# Mutating a minibinder against SpcG

SpcG is a protein from Actinomycetes, and the sequence used here may be one domain of it. The site is formed by helices and loops that mix charged, polar and hydrophobic side chains.

Target sequence: MTGNEKPAAAGPGESVTVVTLTRYRPVLVQRAMRSVRAQVADVPVRHLVLIDDSEETLTALSEVTDAFPHCEVRYVPREPHEKSGPGRSSRLRNLGVRLSDSSWIAYLDDDNEWTPDHLQSLLDQARSVRAVYSEVGLLDKDGAPYLEPRWPWANSVAEAERMYADYVAKGICVPGSNVIKDRPGTYEVPVDTSAWLLARELLLAVPFEEQFSAADADGLVSEDDKLYYRLVQGREPMVCTGRDAPLLPGRLLQQPRDRHARGAGRDRLGLGVRRLPDTRGARRRQTRERVPW

Starting minibinder: MSIEDVMRDFADFLRRFFGPLRRMREEFSRQLSELERDPDASEDDFFDLFAYYVRRLYRYMLAMGRRDPEARRRIEYYFDFIREWLRRR

Co-folded model of the target and the binder:
Amino acid sequence: MTGNEKPAAAGPGESVTVVTLTRYRPVLVQRAMRSVRAQVADVPVRHLVLIDDSEETLTALSEVTDAFPHCEVRYVPREPHEKSGPGRSSRLRNLGVRLSDSSWIAYLDDDNEWTPDHLQSLLDQARSVRAVYSEVGLLDKDGAPYLEPRWPWANSVAEAERMYADYVAKGICVPGSNVIKDRPGTYEVPVDTSAWLLARELLLAVPFEEQFSAADADGLVSEDDKLYYRLVQGREPMVCTGRDAPLLPGRLLQQPRDRHARGAGRDRLGLGVRRLPDTRGARRRQTRERVPW
Amino acid sequence: MSIEDVMRDFADFLRRFFGPLRRMREEFSRQLSELERDPDASEDDFFDLFAYYVRRLYRYMLAMGRRDPEARRRIEYYFDFIREWLRRR
């Protein structure tokens, strides 16, 4: 153990493994990897990057391994007939849990990045719960805050403006802010995969769902939707770091994307991969076990 | 069956089977009325609204742990309509 490691928190063995999936994006994933490298946290942080059946991506990342000493890169071949999609993503995310011996699991999608205080801000809220999450900040394609008064994942400009106005009325969006706010009492926007800090033991008991039906595909239901719904059904206590007032916890930064722009099964966050908006409302901040509709 | 016919059927289905979802029903009705008053609204605008609420209802059923087999069959019928509409684009 080097002299620069911080003491473990009150629970012996407190540590975080960050799990990232990637395929065909060796340059973009390095931005995510740099944001993990830059985390300032009071516990050990490891980064497990799972390469989804891409030898090209493995070769490219092997050339830069020395720059990321906290990171383990692991190649994961597909079975015959295995395709991109939420089922494959779930299997890889669950594999990441089994490959980890950390007390906490965080996820970071390969096209997202974190502020340096992100993991510590989640850990600060992890005393009495096994599930902690953050709010999400949106970036445009140039990496600047997305401040347009239009929801970026809509089928028309009129719909985008209508959705934004509705989200402002609900306190999910705030004019002049790029942050999607948590709002207890709604499940319209499931917690983004990159926003979670989850106890490893919780994920062993409540893993990502690996089976998806035709109706799930028609309903544009992703693996992070199903995880959230399972936690809600199980009444798992959850805390958002933005509790009680407009707070500036560590933030997930993400670029909006057109669903049609790239590969099948790109459904990592519900904010940018769907033709029709799947983004409704913010997450509950805490204590709401269910939302009767 | 036209998009207008399907949307009327869906509105009726919401009233009969999902009375407790008053907020969702009111939001759907309000947005539908806004489209009906918009002289520039196209059939694709109506379809987008319909598909959005069918998917939102399906997600509600998943979040609440699944319930009525008849409601599930109706939603799958609406998904068939959605899939057929998108195939023709």

All structures and effects on binding are a computational model's presumably reasonable guesses, and none has been measured.

Each mutant is compared with the parent sequence, meaning the best design so far. Residues numbered up to 89 belong to the binder here, and higher numbers belong to the target.

## 1. Positions 20, 23, 52 and 59

Q: This mutant changes proline 20 to lysine, arginine 23 to tyrosine, tyrosine 52 to arginine and arginine 59 to proline. Pro20 and Arg23 have no steady target partners. Tyr52 rests on target Met163, while Arg59 lies against Tyr229 and hydrogen-bonds to the backbone of Gly219 and Leu220. How does it fare?

A: It ranks far worse and cannot be placed reliably on the target. Proline probably disrupts the binder's third helix, although no single mutation can be blamed.

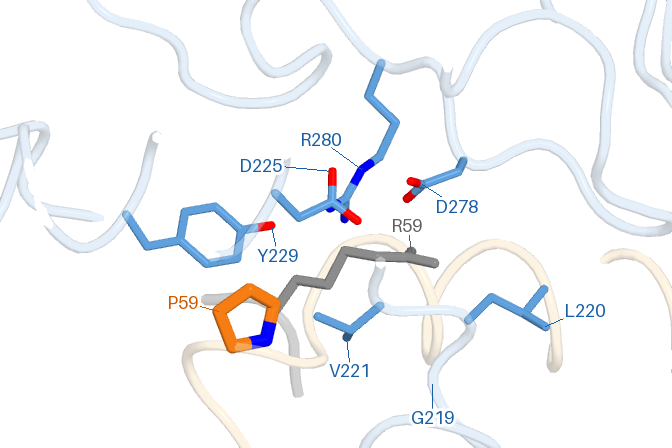
Arginine 59 to proline, overlaid on the parent's pose, with the old side chain gray, the new one orange and target residues including Gly219, Leu220 and Tyr229 blue. These views use one predicted model apiece and draw its polar contacts as dashes; the text follows the consensus of the predictions, so the two can differ.

## 2. Position 79

Q: Phe79, in the fourth helix, covers target Ala215, Asp218 and Gly219. What follows from changing phenylalanine 79 to isoleucine?

A: The result is a large predicted loss. The binder shifts, and Ile79 reaches Ala215 and Asp218 but not Gly219. A flat ring may cover the backbone around glycine better than a shorter, branched chain.

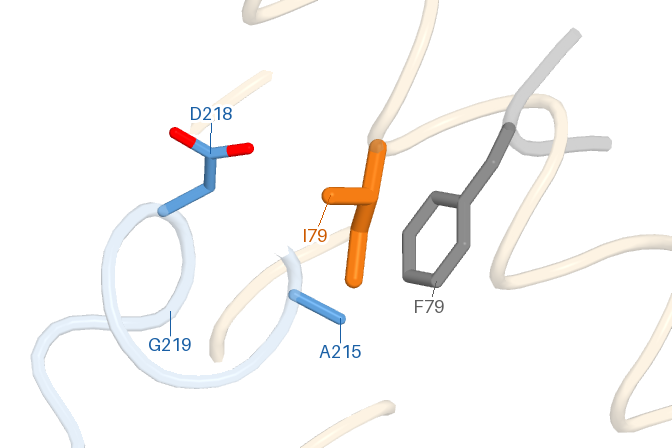
Phenylalanine 79 to isoleucine, beside target Ala215, Asp218 and Gly219.

## 3. Position 59

Q: Arg59 reaches from the third helix to target Gly219, Leu220 and Tyr229. What does changing arginine 59 to histidine do?

A: The mutant ranks better and becomes the parent sequence. In a shifted pose, His59 keeps the hydrogen bond to the Gly219 backbone, adds one to Tyr229 and nestles against Val221 and Asp225. Its compact polar ring seems to combine packing and hydrogen bonding well enough to outweigh the lost bond to Leu220.

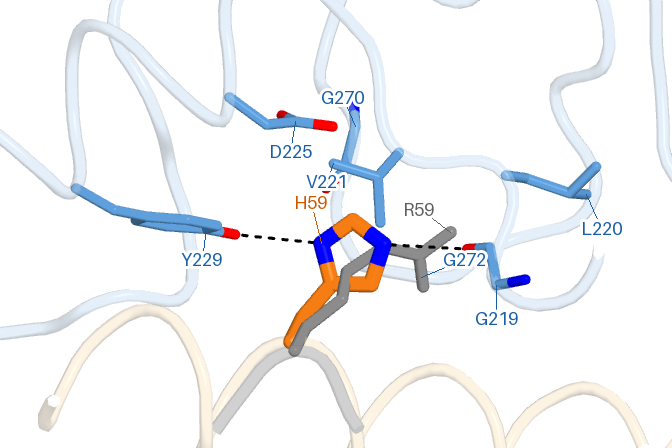
Arginine 59 to histidine, among target Gly219, Val221, Asp225 and Tyr229.

## 4. Position 48

Q: Asp48, in the third helix, sits near the similarly negative target Glu159. How does changing aspartate 48 to glutamate compare?

A: It is predicted to be deleterious. The like charges remain close, while Arg23 gains contact with target Lys170 and Arg83 stops packing against Asp218. These changes do not clearly explain the loss.

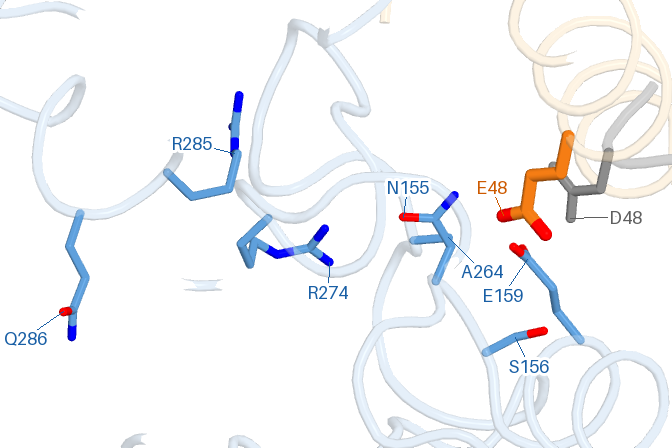
Aspartate 48 to glutamate, near target Asn155, Ser156 and Glu159.

## 5. Positions 48, 55, 60 and 62

Q: Consider aspartate 48 to histidine, arginine 55 to phenylalanine, tyrosine 60 to phenylalanine and leucine 62 to alanine, all in the third helix. Asp48 neighbours target Glu159, and Tyr60 touches Tyr187. Arg55 lies on Gly219 and Leu220 and hydrogen-bonds to the Asp218 backbone. Leu62 meets Val221 and Tyr229, with its backbone bonded to Gln233. What is the effect?

A: The mutant is far inferior by the score and has no dependable binding pose. Losing the leucine's bulk and the arginine's hydrogen bond may contribute, but the effects cannot be separated.

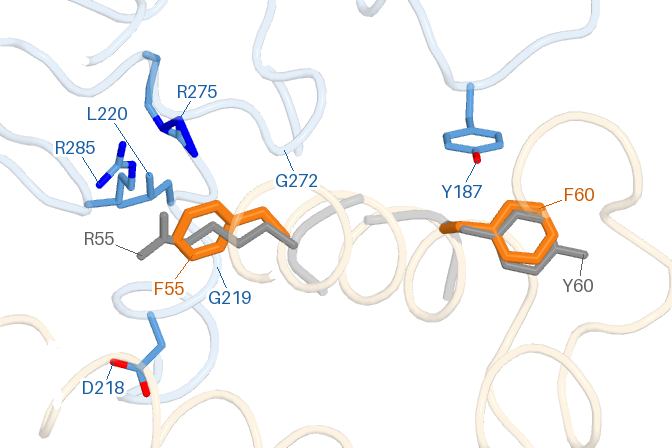
Arginine 55 to phenylalanine and tyrosine 60 to phenylalanine, overlaid on the parent's pose near target Tyr187, Asp218 and Leu220.

## 6. Position 56

Q: Arg56, in the third helix, forms a salt bridge with target Glu188 and lies near the positive Lys170. What happens on changing arginine 56 to lysine?

A: The mutation is predicted to be neutral and is not kept. The pose moves, and Lys56 stays near Lys170 without the salt bridge, suggesting that this bridge contributes little.

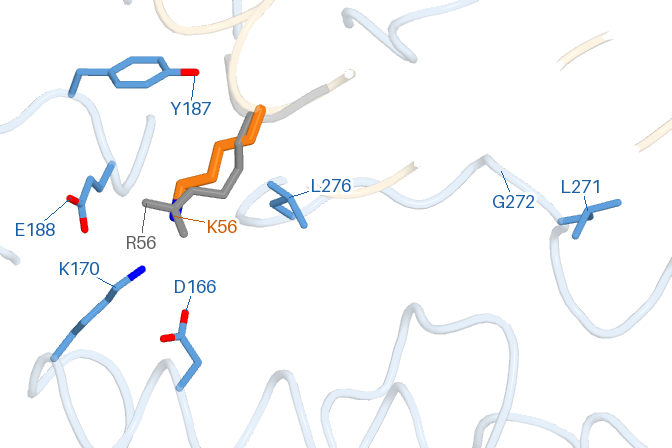
Arginine 56 to lysine, near target Lys170, Tyr187 and Glu188.

## 7. Position 58

Q: Tyr58, in the third helix, presses against target Ala215, Asp216 and Val221 and hydrogen-bonds to Asp216. Where does tyrosine 58 to leucine rank?

A: It ranks far worse, with no trustworthy placement on the target. Leucine is hydrophobic but lacks the ring and the hydroxyl, so one or both probably anchor this patch.

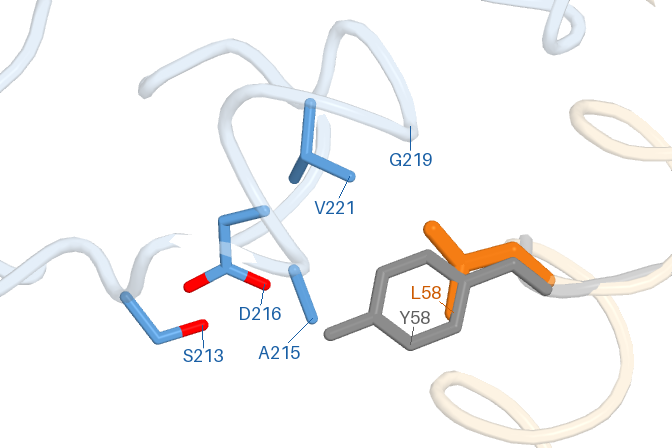
Tyrosine 58 to leucine, overlaid on the parent's pose beside target Ala215, Asp216 and Val221.

## 8. Positions 24, 27, 47 and 63

Q: This mutant changes methionine 24 to phenylalanine and glutamate 27 to glutamine in the second helix, plus phenylalanine 47 to isoleucine and alanine 63 to leucine in the third. Met24 grazes target Tyr187, and Glu27 pairs with Lys170 near the negative Asp166. Phe47 has no steady partner, while Ala63 touches Tyr187 and Tyr229. How does it compare?

A: It is superior by the score, and all four mutations enter the parent sequence. Phe24 meets Trp293, Gln27 hydrogen-bonds to Asp166, and Leu63 adds Val232 to the alanine's contacts. Ile47 remains without a partner. As the binder shifts, Leu21 gains Trp293, Leu49 gains Arg162 and Tyr52 gains Glu159, while Arg55 loses its bond to Asp218. Fuller hydrophobic packing and relief of charge repulsion are plausible reasons, but no mutation is tested alone.

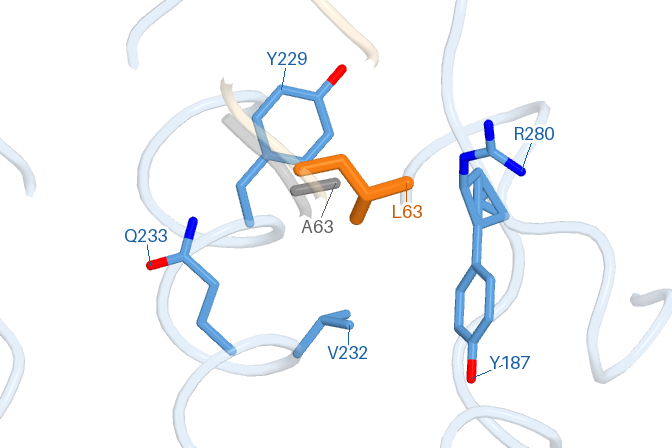
Alanine 63 to leucine, among target Tyr187, Tyr229 and Val232.

## 9. Position 62

Q: The Leu62 side chain rests on target Val221 and Tyr229. What comes of changing leucine 62 to glutamine?

A: This is a predicted loss. Gln62 keeps those contacts and adds a hydrogen bond to Asp216, but the pose shifts and Leu21 and Phe24 leave Trp293. The new bond may not repay that lost packing or the cost of putting an amide against a hydrophobic surface.

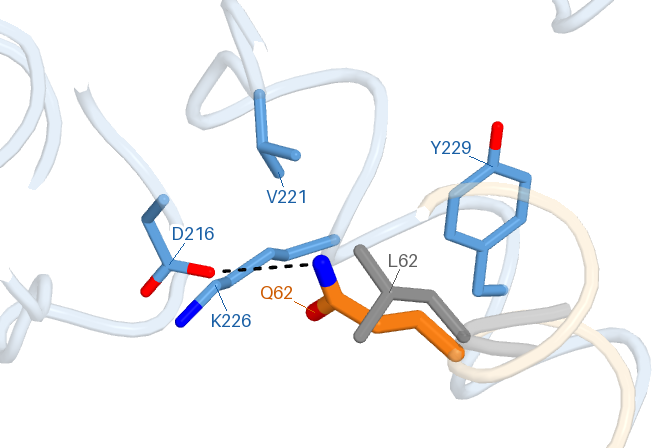
Leucine 62 to glutamine, beside target Asp216, Val221 and Tyr229.

## 10. Position 48

Q: In the current parent sequence, Asp48 only brushes target Ser156, Glu159 and Arg162. What does aspartate 48 to glutamate do in this setting?

A: It ranks about the same, and Asp48 stays. Glu48 hydrogen-bonds to Ser156 but lies near the negative Glu159, and Leu49 loses Arg162, so the effects may cancel. Comparison with mutant 4 shows that a mutation's predicted effect can depend on its parent.

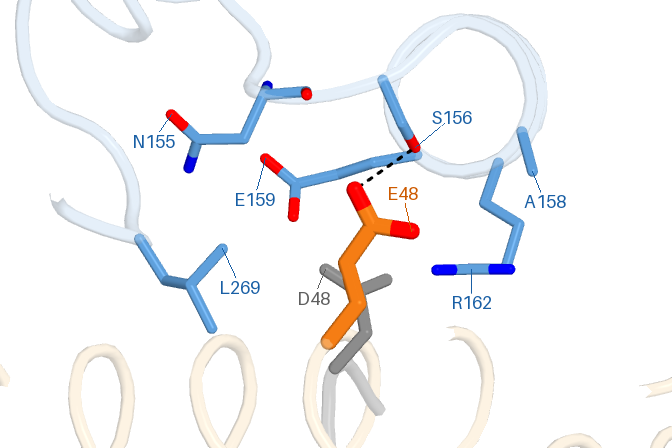
Aspartate 48 to glutamate, near target Ser156, Glu159 and Arg162.

## 11. Position 39

Q: Pro39 occupies a binder loop and makes no lasting target contact. How does proline 39 to glycine fare?

A: It is level by the score and is not adopted. Gly39 also has no partner, although the pose shifts and Leu49 leaves target Arg162. This loop appears to tolerate extra flexibility.

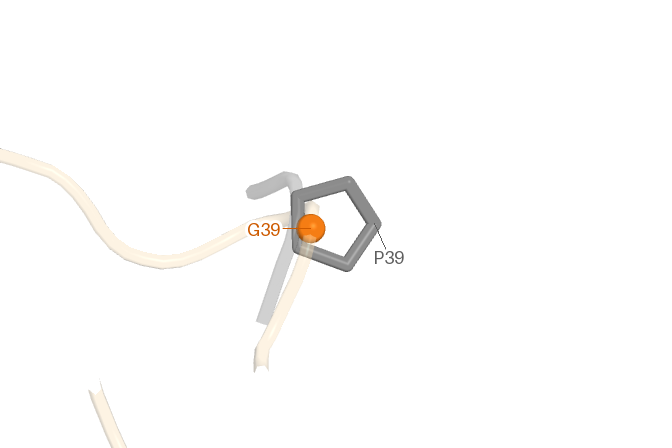
Proline 39 to glycine, with no target residue close enough to draw.

## 12. Positions 59, 60, 63 and 79

Q: Take histidine 59 to asparagine, tyrosine 60 to glycine, leucine 63 to isoleucine and phenylalanine 79 to histidine. His59 bonds to target Gly219 and Tyr229, and Tyr60 now rests on Trp293. Leu63 touches Tyr187, Tyr229 and Val232, while Phe79 covers Ala215, Asp218 and Gly219. What is the result?

A: The combination is predicted to be strongly deleterious, and no convincing pose emerges. Several packing surfaces change at once and glycine may weaken the third helix, but each mutation's share is unknown.

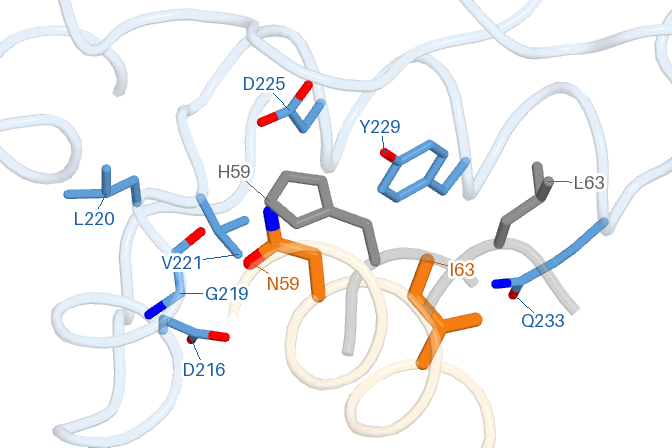
Leucine 63 to isoleucine and histidine 59 to asparagine, overlaid on the parent's pose near target Gly219, Val221 and Tyr229.

## 13. Position 51

Q: Ala51, in the third helix, has no regular target partner. What follows from alanine 51 to arginine?

A: There is no clear predicted gain or loss, so alanine stays. In a shifted pose, Arg51 touches target Asn155 and Gln31 hydrogen-bonds to Arg162. These contacts may add little because water competes for polar groups.

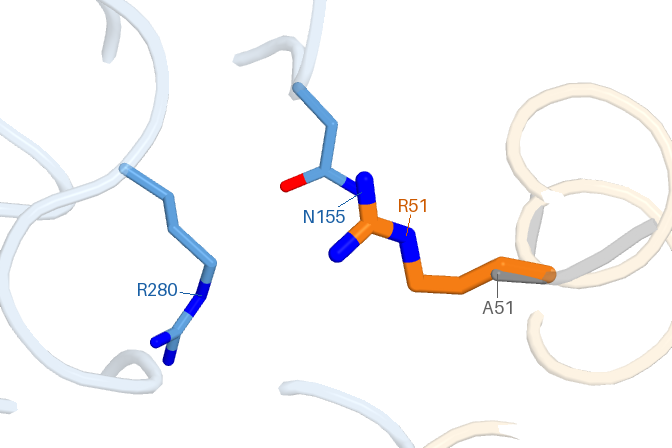
Alanine 51 to arginine, near target Asn155 and Arg280.

## 14. Positions 20, 23, 27 and 49

Q: The mutations are proline 20 to tryptophan, arginine 23 to tyrosine, glutamine 27 to lysine and leucine 49 to tryptophan. Pro20 grazes target Pro292, Arg23 has no steady partner, Gln27 bonds to Asp166 and Leu49 lies against Arg162. How does this mutant rank?

A: It ranks worse. Trp20 finds no partner, Tyr23 only brushes Asp166, Pro292 and Trp293, and Trp49 scarcely reaches Glu159. The binder shifts, with Lys27 meeting Trp293 and Leu21 leaving it. The added bulk apparently fails to replace the lost hydrogen bond and packing, although no one mutation is isolated.

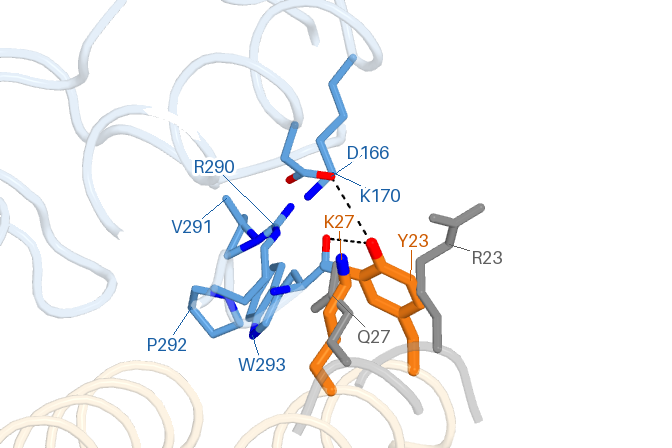
Glutamine 27 to lysine and arginine 23 to tyrosine, near target Asp166, Pro292 and Trp293.

## 15. Positions 23, 48, 56 and 65

Q: This mutant combines arginine 23 to proline, aspartate 48 to alanine, arginine 56 to glutamine and glycine 65 to tyrosine. Arg23 lacks steady contacts, and those of Asp48 are faint. Arg56 now forms a salt bridge with target Asp278, and the loop residue Gly65 skims Gln233. What happens?

A: It is inferior by the score. Pro23 and Ala48 have no partners, Gln56 rests on Tyr187 and Tyr65 on Gln233. The shifted pose loses the Asp278 bridge, the Leu49 contact with Arg162, and both the Tyr52 packing and the Arg55 salt bridge with Glu159. Those losses, or a proline in the second helix, could be responsible.

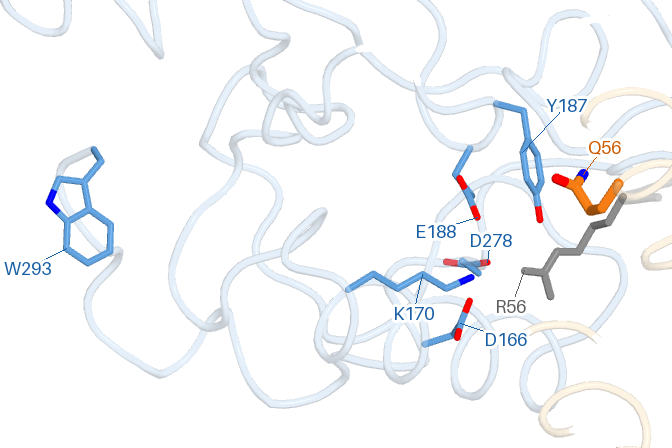
Arginine 56 to glutamine, near target Tyr187, Glu188 and Asp278.

## What SpcG wants from a binder

The best design is mutant 8, which ranks far better than the start and has a confidently predicted interface. It carries Phe24, Gln27, Ile47, His59 and Leu63.

Final sequence: MSIEDVMRDFADFLRRFFGPLRRFREQFSRQLSELERDPDASEDDFIDLFAYYVRRLYHYMLLMGRRDPEARRRIEYYFDFIREWLRRR

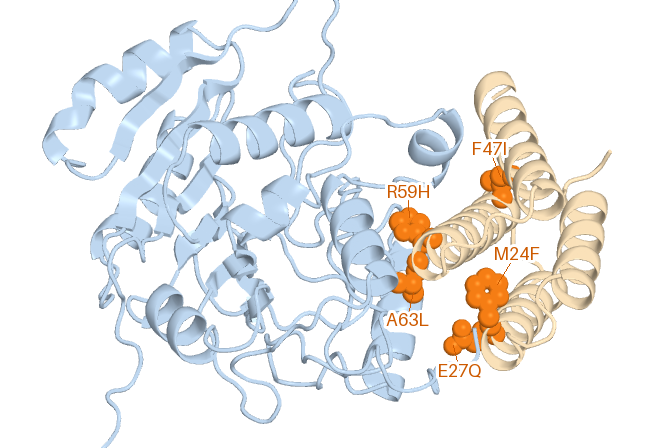
The whole final complex, with the target pale blue, the binder pale orange and side chains that differ from the start as orange spheres.

The predictions favor close packing against the target stretch from Ala215 to Tyr229. Single mutations give the clearest guidance: tyrosine at 58 to pack and hydrogen-bond with Asp216, histidine at 59 to link Gly219 and Tyr229, hydrophobic leucine at 62 and a flat phenylalanine ring at 79.

As a group, they also favor leucine at 63 reaching Val232, phenylalanine at 24 against Trp293 and a neutral amide at 27 facing Asp166. Arg55 and Arg56 pair with target acids in the final model, although the value of those salt bridges is not isolated.

The substitutions tried at 39 and 51 make little predicted difference, and glutamate at 48 offers no predicted gain. The predictions disfavor aliphatic replacements for the rings at 58 and 79, a polar side chain at 62, and combinations that put proline or glycine into the contacting helices. A new contact is best judged together with whatever the binder loses elsewhere.